# Fitting a nanobody to an ArsR/SmtB family transcription factor

A tryptophan on a helix is the landmark of this site on an ArsR/SmtB family transcription factor from Demequina. An aspartate adjoins it, and a neighbouring helix offers a leucine, a serine and a pair of alanines. All structures and binding outcomes here are model predictions, not experimental findings.

Target sequence: MDSPLTALAALAHPVRFAMIDWLVPGGTHAGDLSLSAQAAFGISPARASQHLGVLARAELVDHRPDGTWRWYSINDGGGESVAAWLAEVGLSGRGAGR

Starting nanobody: QVQLQESGGGLVQAGGSLRLSCAKSGRTRGIYLMGWFRQAPGKEREFVAAIFWRDGAANYADSVKGRFTILRDKGMNTAYLQMNSLEPEDTAVYYCAAWRRGSSGSSYRMFWGQGTQVTVSS

Predicted structure:
Amino acid sequence: MDSPLTALAALAHPVRFAMIDWLVPGGTHAGDLSLSAQAAFGISPARASQHLGVLARAELVDHRPDGTWRWYSINDGGGESVAAWLAEVGLSGRGAGR
Amino acid sequence: QVQLQESGGGLVQAGGSLRLSCAKSGRTRGIYLMGWFRQAPGKEREFVAAIFWRDGAANYADSVKGRFTILRDKGMNTAYLQMNSLEPEDTAVYYCAAWRRGSSGSSYRMFWGQGTQVTVSS
Repeated sequence: MDSPLTALAALAHPVRFAMIDWLVPGGTHAGDLSLSAQAAFGISPARASQHLGVLARAELVDHRPDGTWRWYSINDGGGESVAAWLAEVGLSGRGAGR
Repeated sequence: QVQLQESGGGLVQAGGSLRLSCAKSGRTRGIYLMGWFRQAPGKEREFVAAIFWRDGAANYADSVKGRFTILRDKGMNTAYLQMNSLEPEDTAVYYCAAWRRGSSGSSYRMFWGQGTQVTVSS
């Protein structure tokens, strides 16, 4: 079982957190994510690309060729280790308990 | 659906100034960031400037810092790009963009304008 720490570390950055949020409605091209990160955080194109790479290496996003572009989308299974760990240690919350 | 309408493009001599406008309309509640990008022939689209709608904080590409200023007027639902000290390398189609977040914070959408041509002659 992959460590939940890998996924948590990949999510623990404002730019990468925002990139995941931007993908919630559906996938988009790498260029759109890069341009959005540059606009919202004032970072360079190279730095934006590095953040996207961190998400991909942690398997939080999938990517595939789409013509001359690269399409990114949330990996539905990417958070499984984190969800399991949260449940195991009792941090996932109680549905009716509030 | 958000509509973005750019205006203010044109031909200007090097060293001159130009002001672009981008008016937003339609479902604009939740737009939190507006910005400008540009694309020269044969080149990839690049970031120019962006402004946070509520507090007016701005980000700029290094190539335009000190020369370009992004502004917004909440009452007019419009972002402006004041471009000073224009150089031939600034020649491009300039695109307005906007980012809208949903009420839950999970339905982010990005919208593009159709673009306006800026041509800087030497």

Numbering runs sequentially along each chain and follows no antibody scheme. Every substitution is in the binder, and each design is compared with the template, the best design up to that point.

## M110V

What does M110V in CDR3 do to the starting template? Predicted binding is about the same, and the template stays. The binder's Met110 only grazes the target's Ser36, and valine has no lasting contact, so little seems to be at stake.

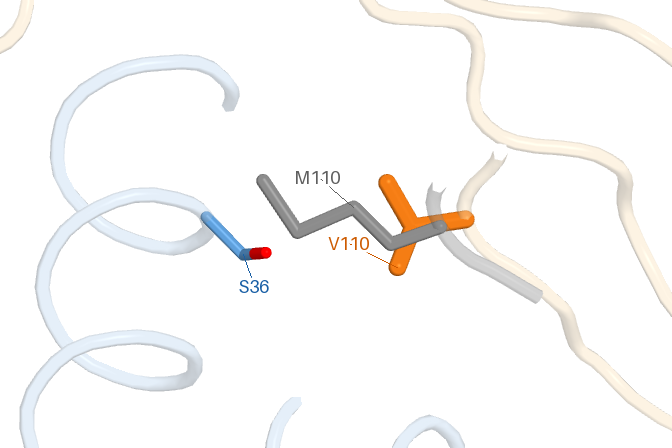
M110V near the target's Ser36, with the old side chain gray, the new one orange and target residues blue. The close-ups each come from a single predicted structure, whose polar contacts are dashed; the text counts only contacts that most of the models share.

## W99F/S106D

How does W99F/S106D, both in CDR3, fare? It is predicted to bind more weakly and is dropped. Phe99 still lies against the target's Ser36 and Ala39 but lacks the ring NH that lets Trp99 hydrogen-bond to Ser36. Asp106 loses serine's faint touch on the target's Val24. The binder shifts, bringing its Met110 against the target's Asp32. The missing hydrogen bond is a plausible cost, though neither substitution is isolated.

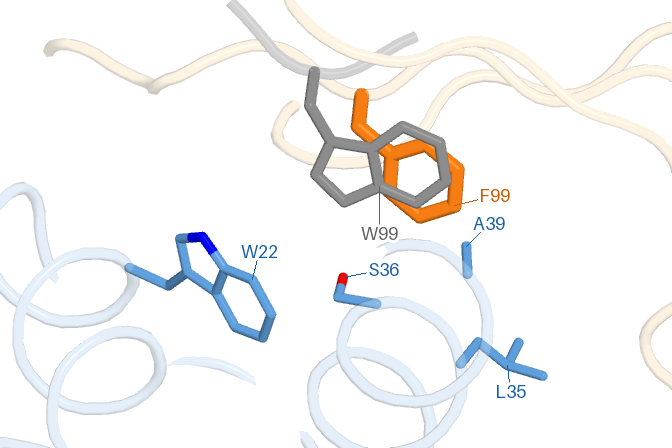
W99F with the target's Trp22, Leu35, Ser36 and Ala39.

## L33F/N59Q

What follows from L33F in CDR1 together with N59Q in CDR2? The design comes out far behind in the prediction. In the template, Leu33 rests on the target's Ala39 and Ala40, while Asn59 hydrogen-bonds to their backbone and touches Gly42. With both side chains enlarged, the binder cannot be placed reliably. Either might be too big for this close approach.

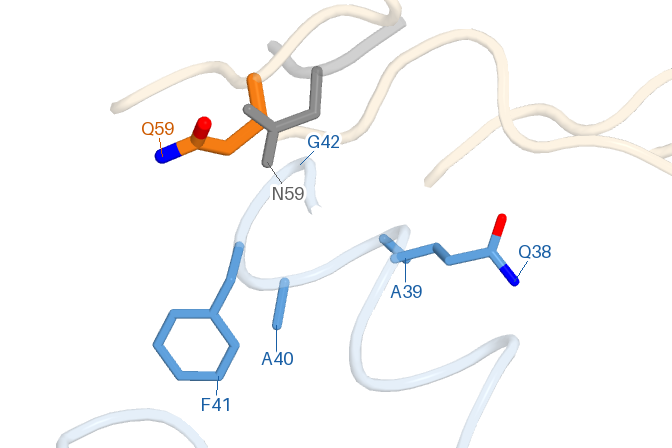
N59Q with the target's Gln38 through Gly42.

## W99I/S106R/Y108V

Where does W99I/S106R/Y108V leave CDR3? This design is predicted to bind much worse. Ile99 gives up the hydrogen bond to the target's Ser36 and merely brushes Ala39. Arg106 skims the target's Asp21, Val24 and Pro25, and Val108 keeps tyrosine's contact with Trp22. The binder's Tyr32 also loses its hydrogen bond to that tryptophan. Removing Trp99 is a likely culprit, but the effects are mixed together.

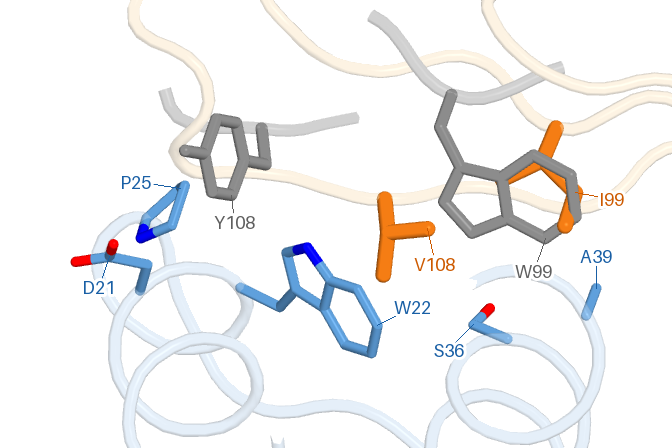
W99I and Y108V with the target's Asp21, Trp22, Pro25, Ser36 and Ala39.

## N59H/S106L/Y108L

What about N59H in CDR2 with S106L and Y108L in CDR3? Predicted binding is weaker, so the template stands. His59 touches the target's Ala40, Phe41 and Gly42 and keeps the hydrogen bond to Ala40's backbone, but loses the one to Ala39. Leu106 grazes the target's Asp21 and Trp22, Leu108 stays against Trp22, and the binder's Ser107 reaches Pro25. The added contact may not repay the lost hydrogen bond.

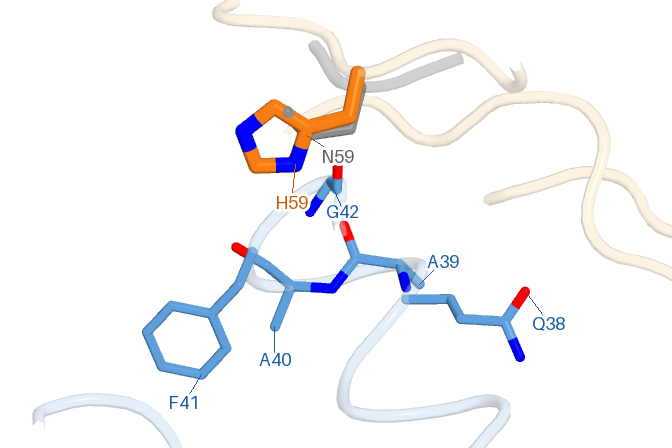
N59H with the target's Gln38 through Gly42.

## L33T

What happens with L33T alone in CDR1? The design is predicted to bind far more weakly, and no dependable arrangement of the complex emerges. The target's Ala39 and Ala40 expose only methyl groups, so a partner must reach in to meet them. Leucine does, whereas threonine is probably too short and polar.

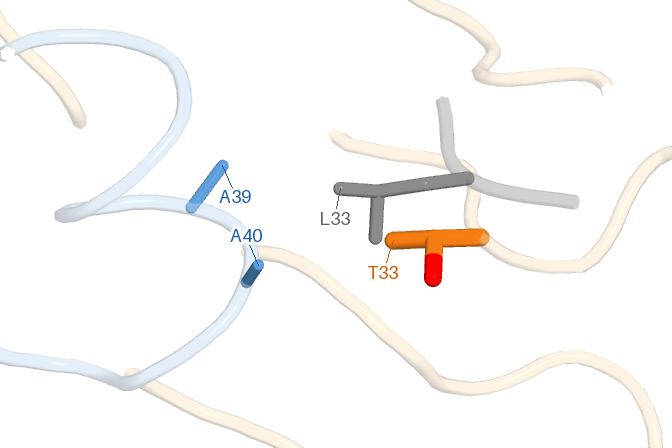
L33T with the target's Ala39 and Ala40.

## Y108V

How does Y108V in CDR3 do by itself? It is predicted to bind more tightly and becomes the template. Valine keeps the contact with the target's Trp22, and its backbone now hydrogen-bonds to the backbone of Asp21. The binder's Arg101 gains a salt bridge to the same aspartate. Removing the bulky ring may let the loop settle closer, which also suggests that Y108V was not the problem in W99I/S106R/Y108V.

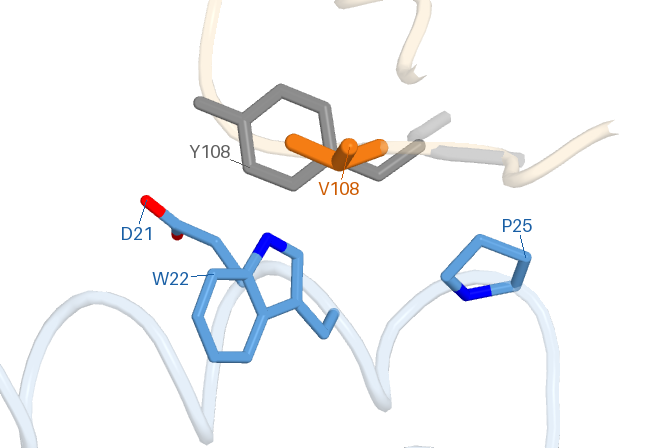
Y108V with the target's Asp21, Trp22 and Pro25.

## W99V

What is the effect of W99V in CDR3? The design falls far behind in the prediction, and its position on the target becomes uncertain. Trp99 covers the target's Ser36 and Ala39 and hydrogen-bonds to the serine. Valine has neither the reach nor a side-chain donor, which probably explains the loss.

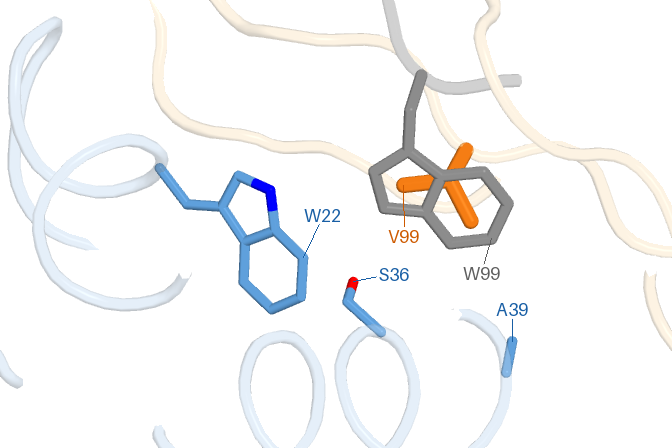
W99V with the target's Trp22, Ser36 and Ala39.

## S106W/S107G

How do the adjacent CDR3 substitutions S106W/S107G fare? They come out ahead in the prediction and are carried forward. Ser107 leans on the target's Val24, whereas Gly107 hydrogen-bonds through its backbone to Asp21. Trp106 only skims Asp21, much as serine does. Glycine's flexibility may help the loop turn toward the aspartate, but the gain belongs to the pair.

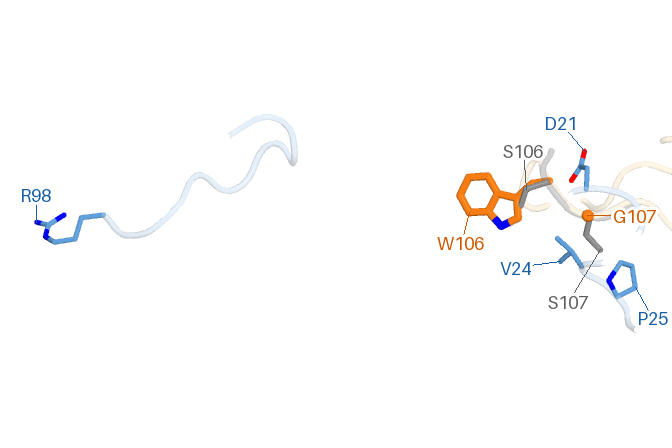
S106W and S107G with the target's Asp21, Val24, Pro25 and Arg98.

## L33S

What does L33S in CDR1 do to this template? Predicted binding is much worse, with no trustworthy placement of the binder. Like threonine, serine is small and polar, and it presumably leaves the target's Ala39 and Ala40 without the nonpolar cover that leucine supplies.

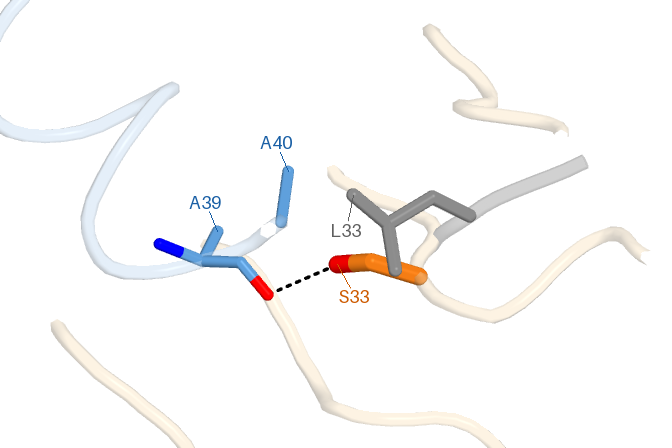
L33S with the target's Ala39 and Ala40.

## F52W/W99T/R109Y

How does F52W in CDR2 combine with W99T and R109Y in CDR3? The design is predicted to bind worse and is set aside. Trp52 keeps phenylalanine's contact with the target's Ala40 and adds a hydrogen bond to its backbone. However, Thr99 loses tryptophan's hold on the target's Trp22, Ser36 and Ala39, and Tyr109 loses arginine's contact with Pro25. The binder's Gly107 and Val108 also let go of Asp21. These CDR3 losses could mask any benefit from Trp52.

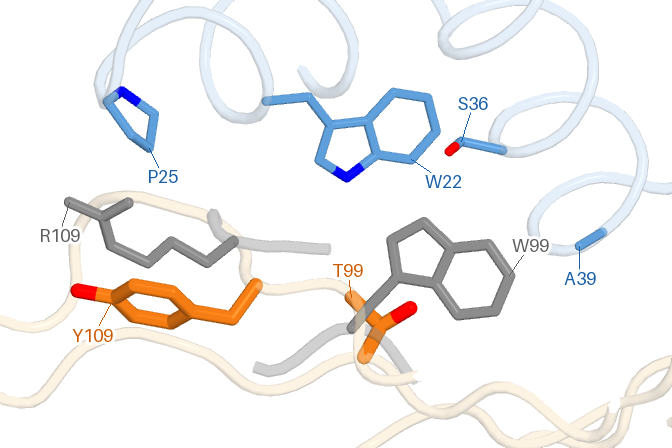
W99T and R109Y with the target's Trp22, Pro25, Ser36 and Ala39.

## W99V again

How does W99V fare now that the template carries Trp106 and Gly107? It is again predicted to bind far more weakly. Val99 hardly reaches the target's Ser36, and the binder shifts. Its Gly107 and Val108 lose their hydrogen bonds to Asp21, with Val108 bonding to the backbone of the target's Trp22 instead. The binder's Met110 and Trp112 replace Arg45 against the target's Leu35. Trp99 thus seems to position the whole loop.

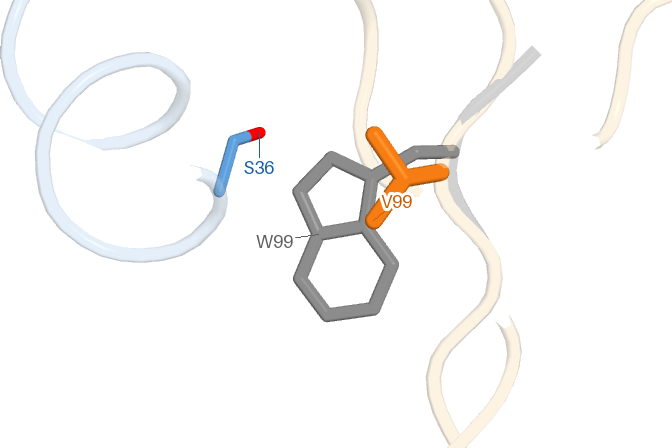
W99V near the target's Ser36, with the old binder laid onto the new pose.

## L33F/N59D/R101P

What comes of L33F/N59D/R101P, one substitution in each CDR? It lands far behind in the prediction, without a credible binding geometry. Phe33 may crowd the target's Ala39 and Ala40. Asp59 lacks the amide NH2 that asparagine can offer their backbone. Pro101 removes arginine's salt bridge to the target's Asp21 and stiffens the loop. Any of these could contribute.

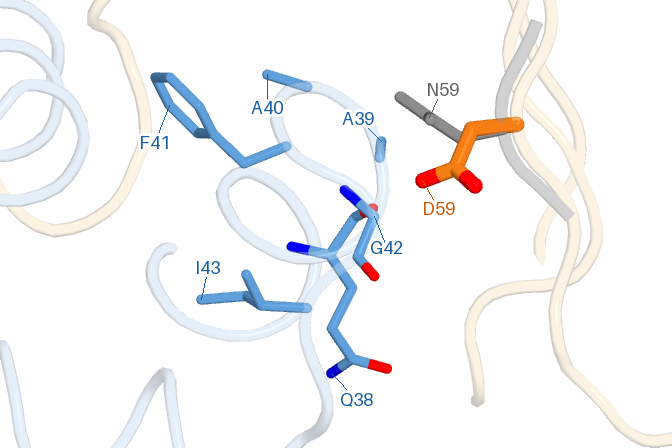
N59D with the target's Gln38 through Ile43, the variant laid onto the earlier design's pose.

## Y32F/A50S/V108T

And Y32F in CDR1, A50S in CDR2 and V108T in CDR3? Together they are predicted to bind better, making this the template. Ser50 keeps alanine's contact with the target's Ala39 and adds a hydrogen bond to its backbone. Thr108, shaped like valine, stays against the target's Trp22 and bonds to Asp21 through both backbone and side chain. The binder's Trp112 also meets the target's Leu35.

In exchange, Phe32 loses tyrosine's hydrogen bond to Trp22, and the binder's Asn59 loses its bond to Ala40. The new hydroxyls plausibly outweigh these losses, though no substitution can be credited alone.

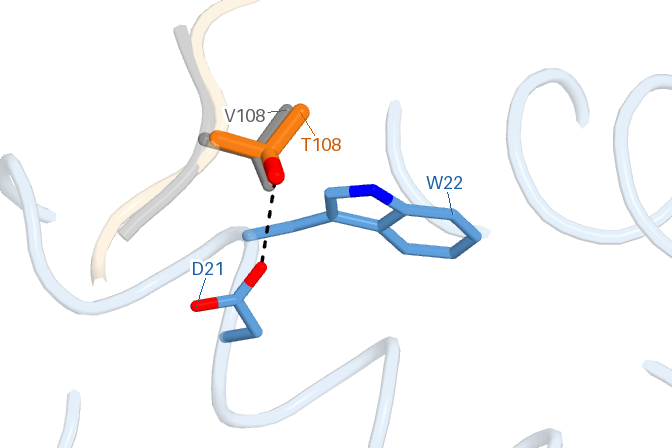
V108T with the target's Asp21 and Trp22.

## T108V/M110V

What does T108V/M110V in CDR3 change? The prediction puts it behind the template. Val108 keeps a backbone bond to the target's Asp21 and touches Trp22, but lacks threonine's side-chain hydrogen bond. Val110 grazes the target's Ser36 and no longer Asp32. The binder's Trp99 gains contact with Trp22, while its Trp112 leaves Leu35. Since M110V was neutral on the starting template, the missing hydroxyl is the likelier cause.

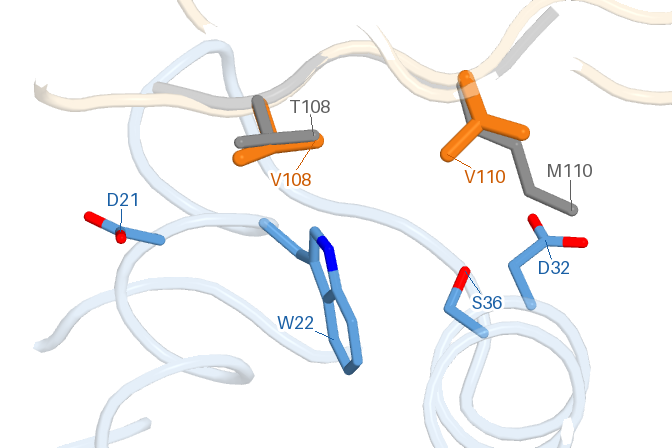
T108V and M110V with the target's Asp21, Trp22, Asp32 and Ser36.

## L33F/T108L

How does L33F in CDR1 fare alongside T108L in CDR3? Predicted binding is much weaker, and the template is kept. Phe33 still meets the target's Ala39 and Ala40, and Leu108 meets Trp22, but threonine's hydrogen bonds to Asp21 vanish. The binder's Trp106 gains the target's Val24, while Arg45 leaves Leu35 and Arg109 leaves Pro25. The larger side chains may prevent a close fit.

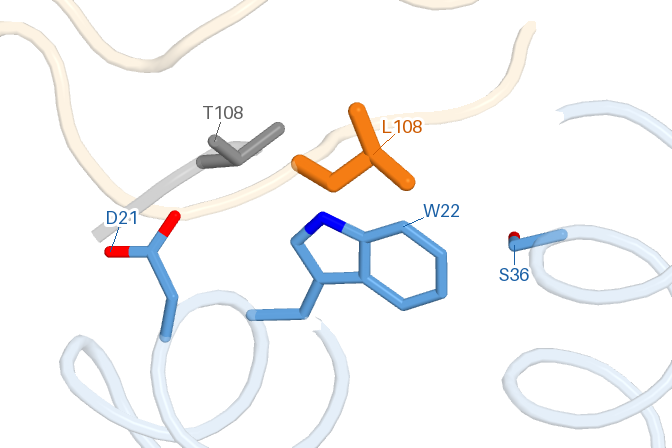
T108L with the target's Asp21, Trp22 and Ser36.

## What this target wants from a binder

The best design overall carries Y32F/A50S/S106W/S107G/Y108T. It is predicted to bind far more tightly than the starting nanobody, with a confidently modelled interface.

Final sequence: QVQLQESGGGLVQAGGSLRLSCAKSGRTRGIFLMGWFRQAPGKEREFVASIFWRDGAANYADSVKGRFTILRDKGMNTAYLQMNSLEPEDTAVYYCAAWRRGSSGWGTRMFWGQGTQVTVSS

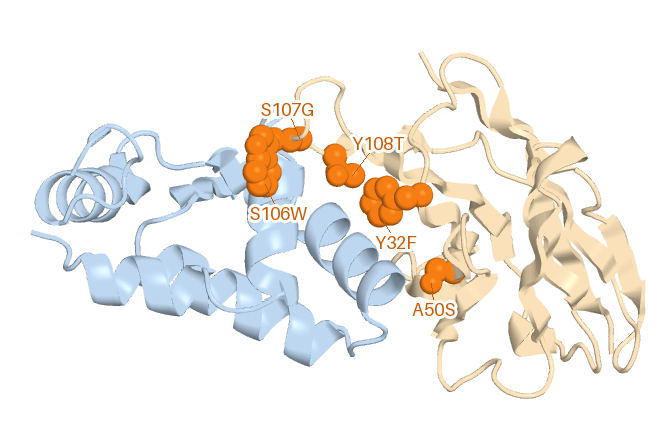
The final complex, with the target pale blue, the binder pale orange and side chains that differ from the start as orange spheres.

The predictions favor keeping the binder's Leu33, a medium-sized nonpolar cover for the target's Ala39 and Ala40, and Trp99, a broad ring that hydrogen-bonds to Ser36. Around the same helix, the binder's Ser50 and Asn59 offer small polar groups to the backbone of Ala39. Its Phe47 and Phe52 flank the alanines, and its Phe37, Arg45 and Trp112 surround the target's Leu35.

Near the target's Asp21 and Trp22, the predictions favor compact CDR3 residues that can hydrogen-bond, namely Gly107 and Thr108. Beside them, the binder's Trp106 rests on the target's Phe17, and Arg109 on Pro25.

They disfavor small polar residues at binder position 33 and smaller replacements for Trp99. Phe33, Leu108 and replacements for Asn59 also look unpromising, although they appear only in combination with other substitutions.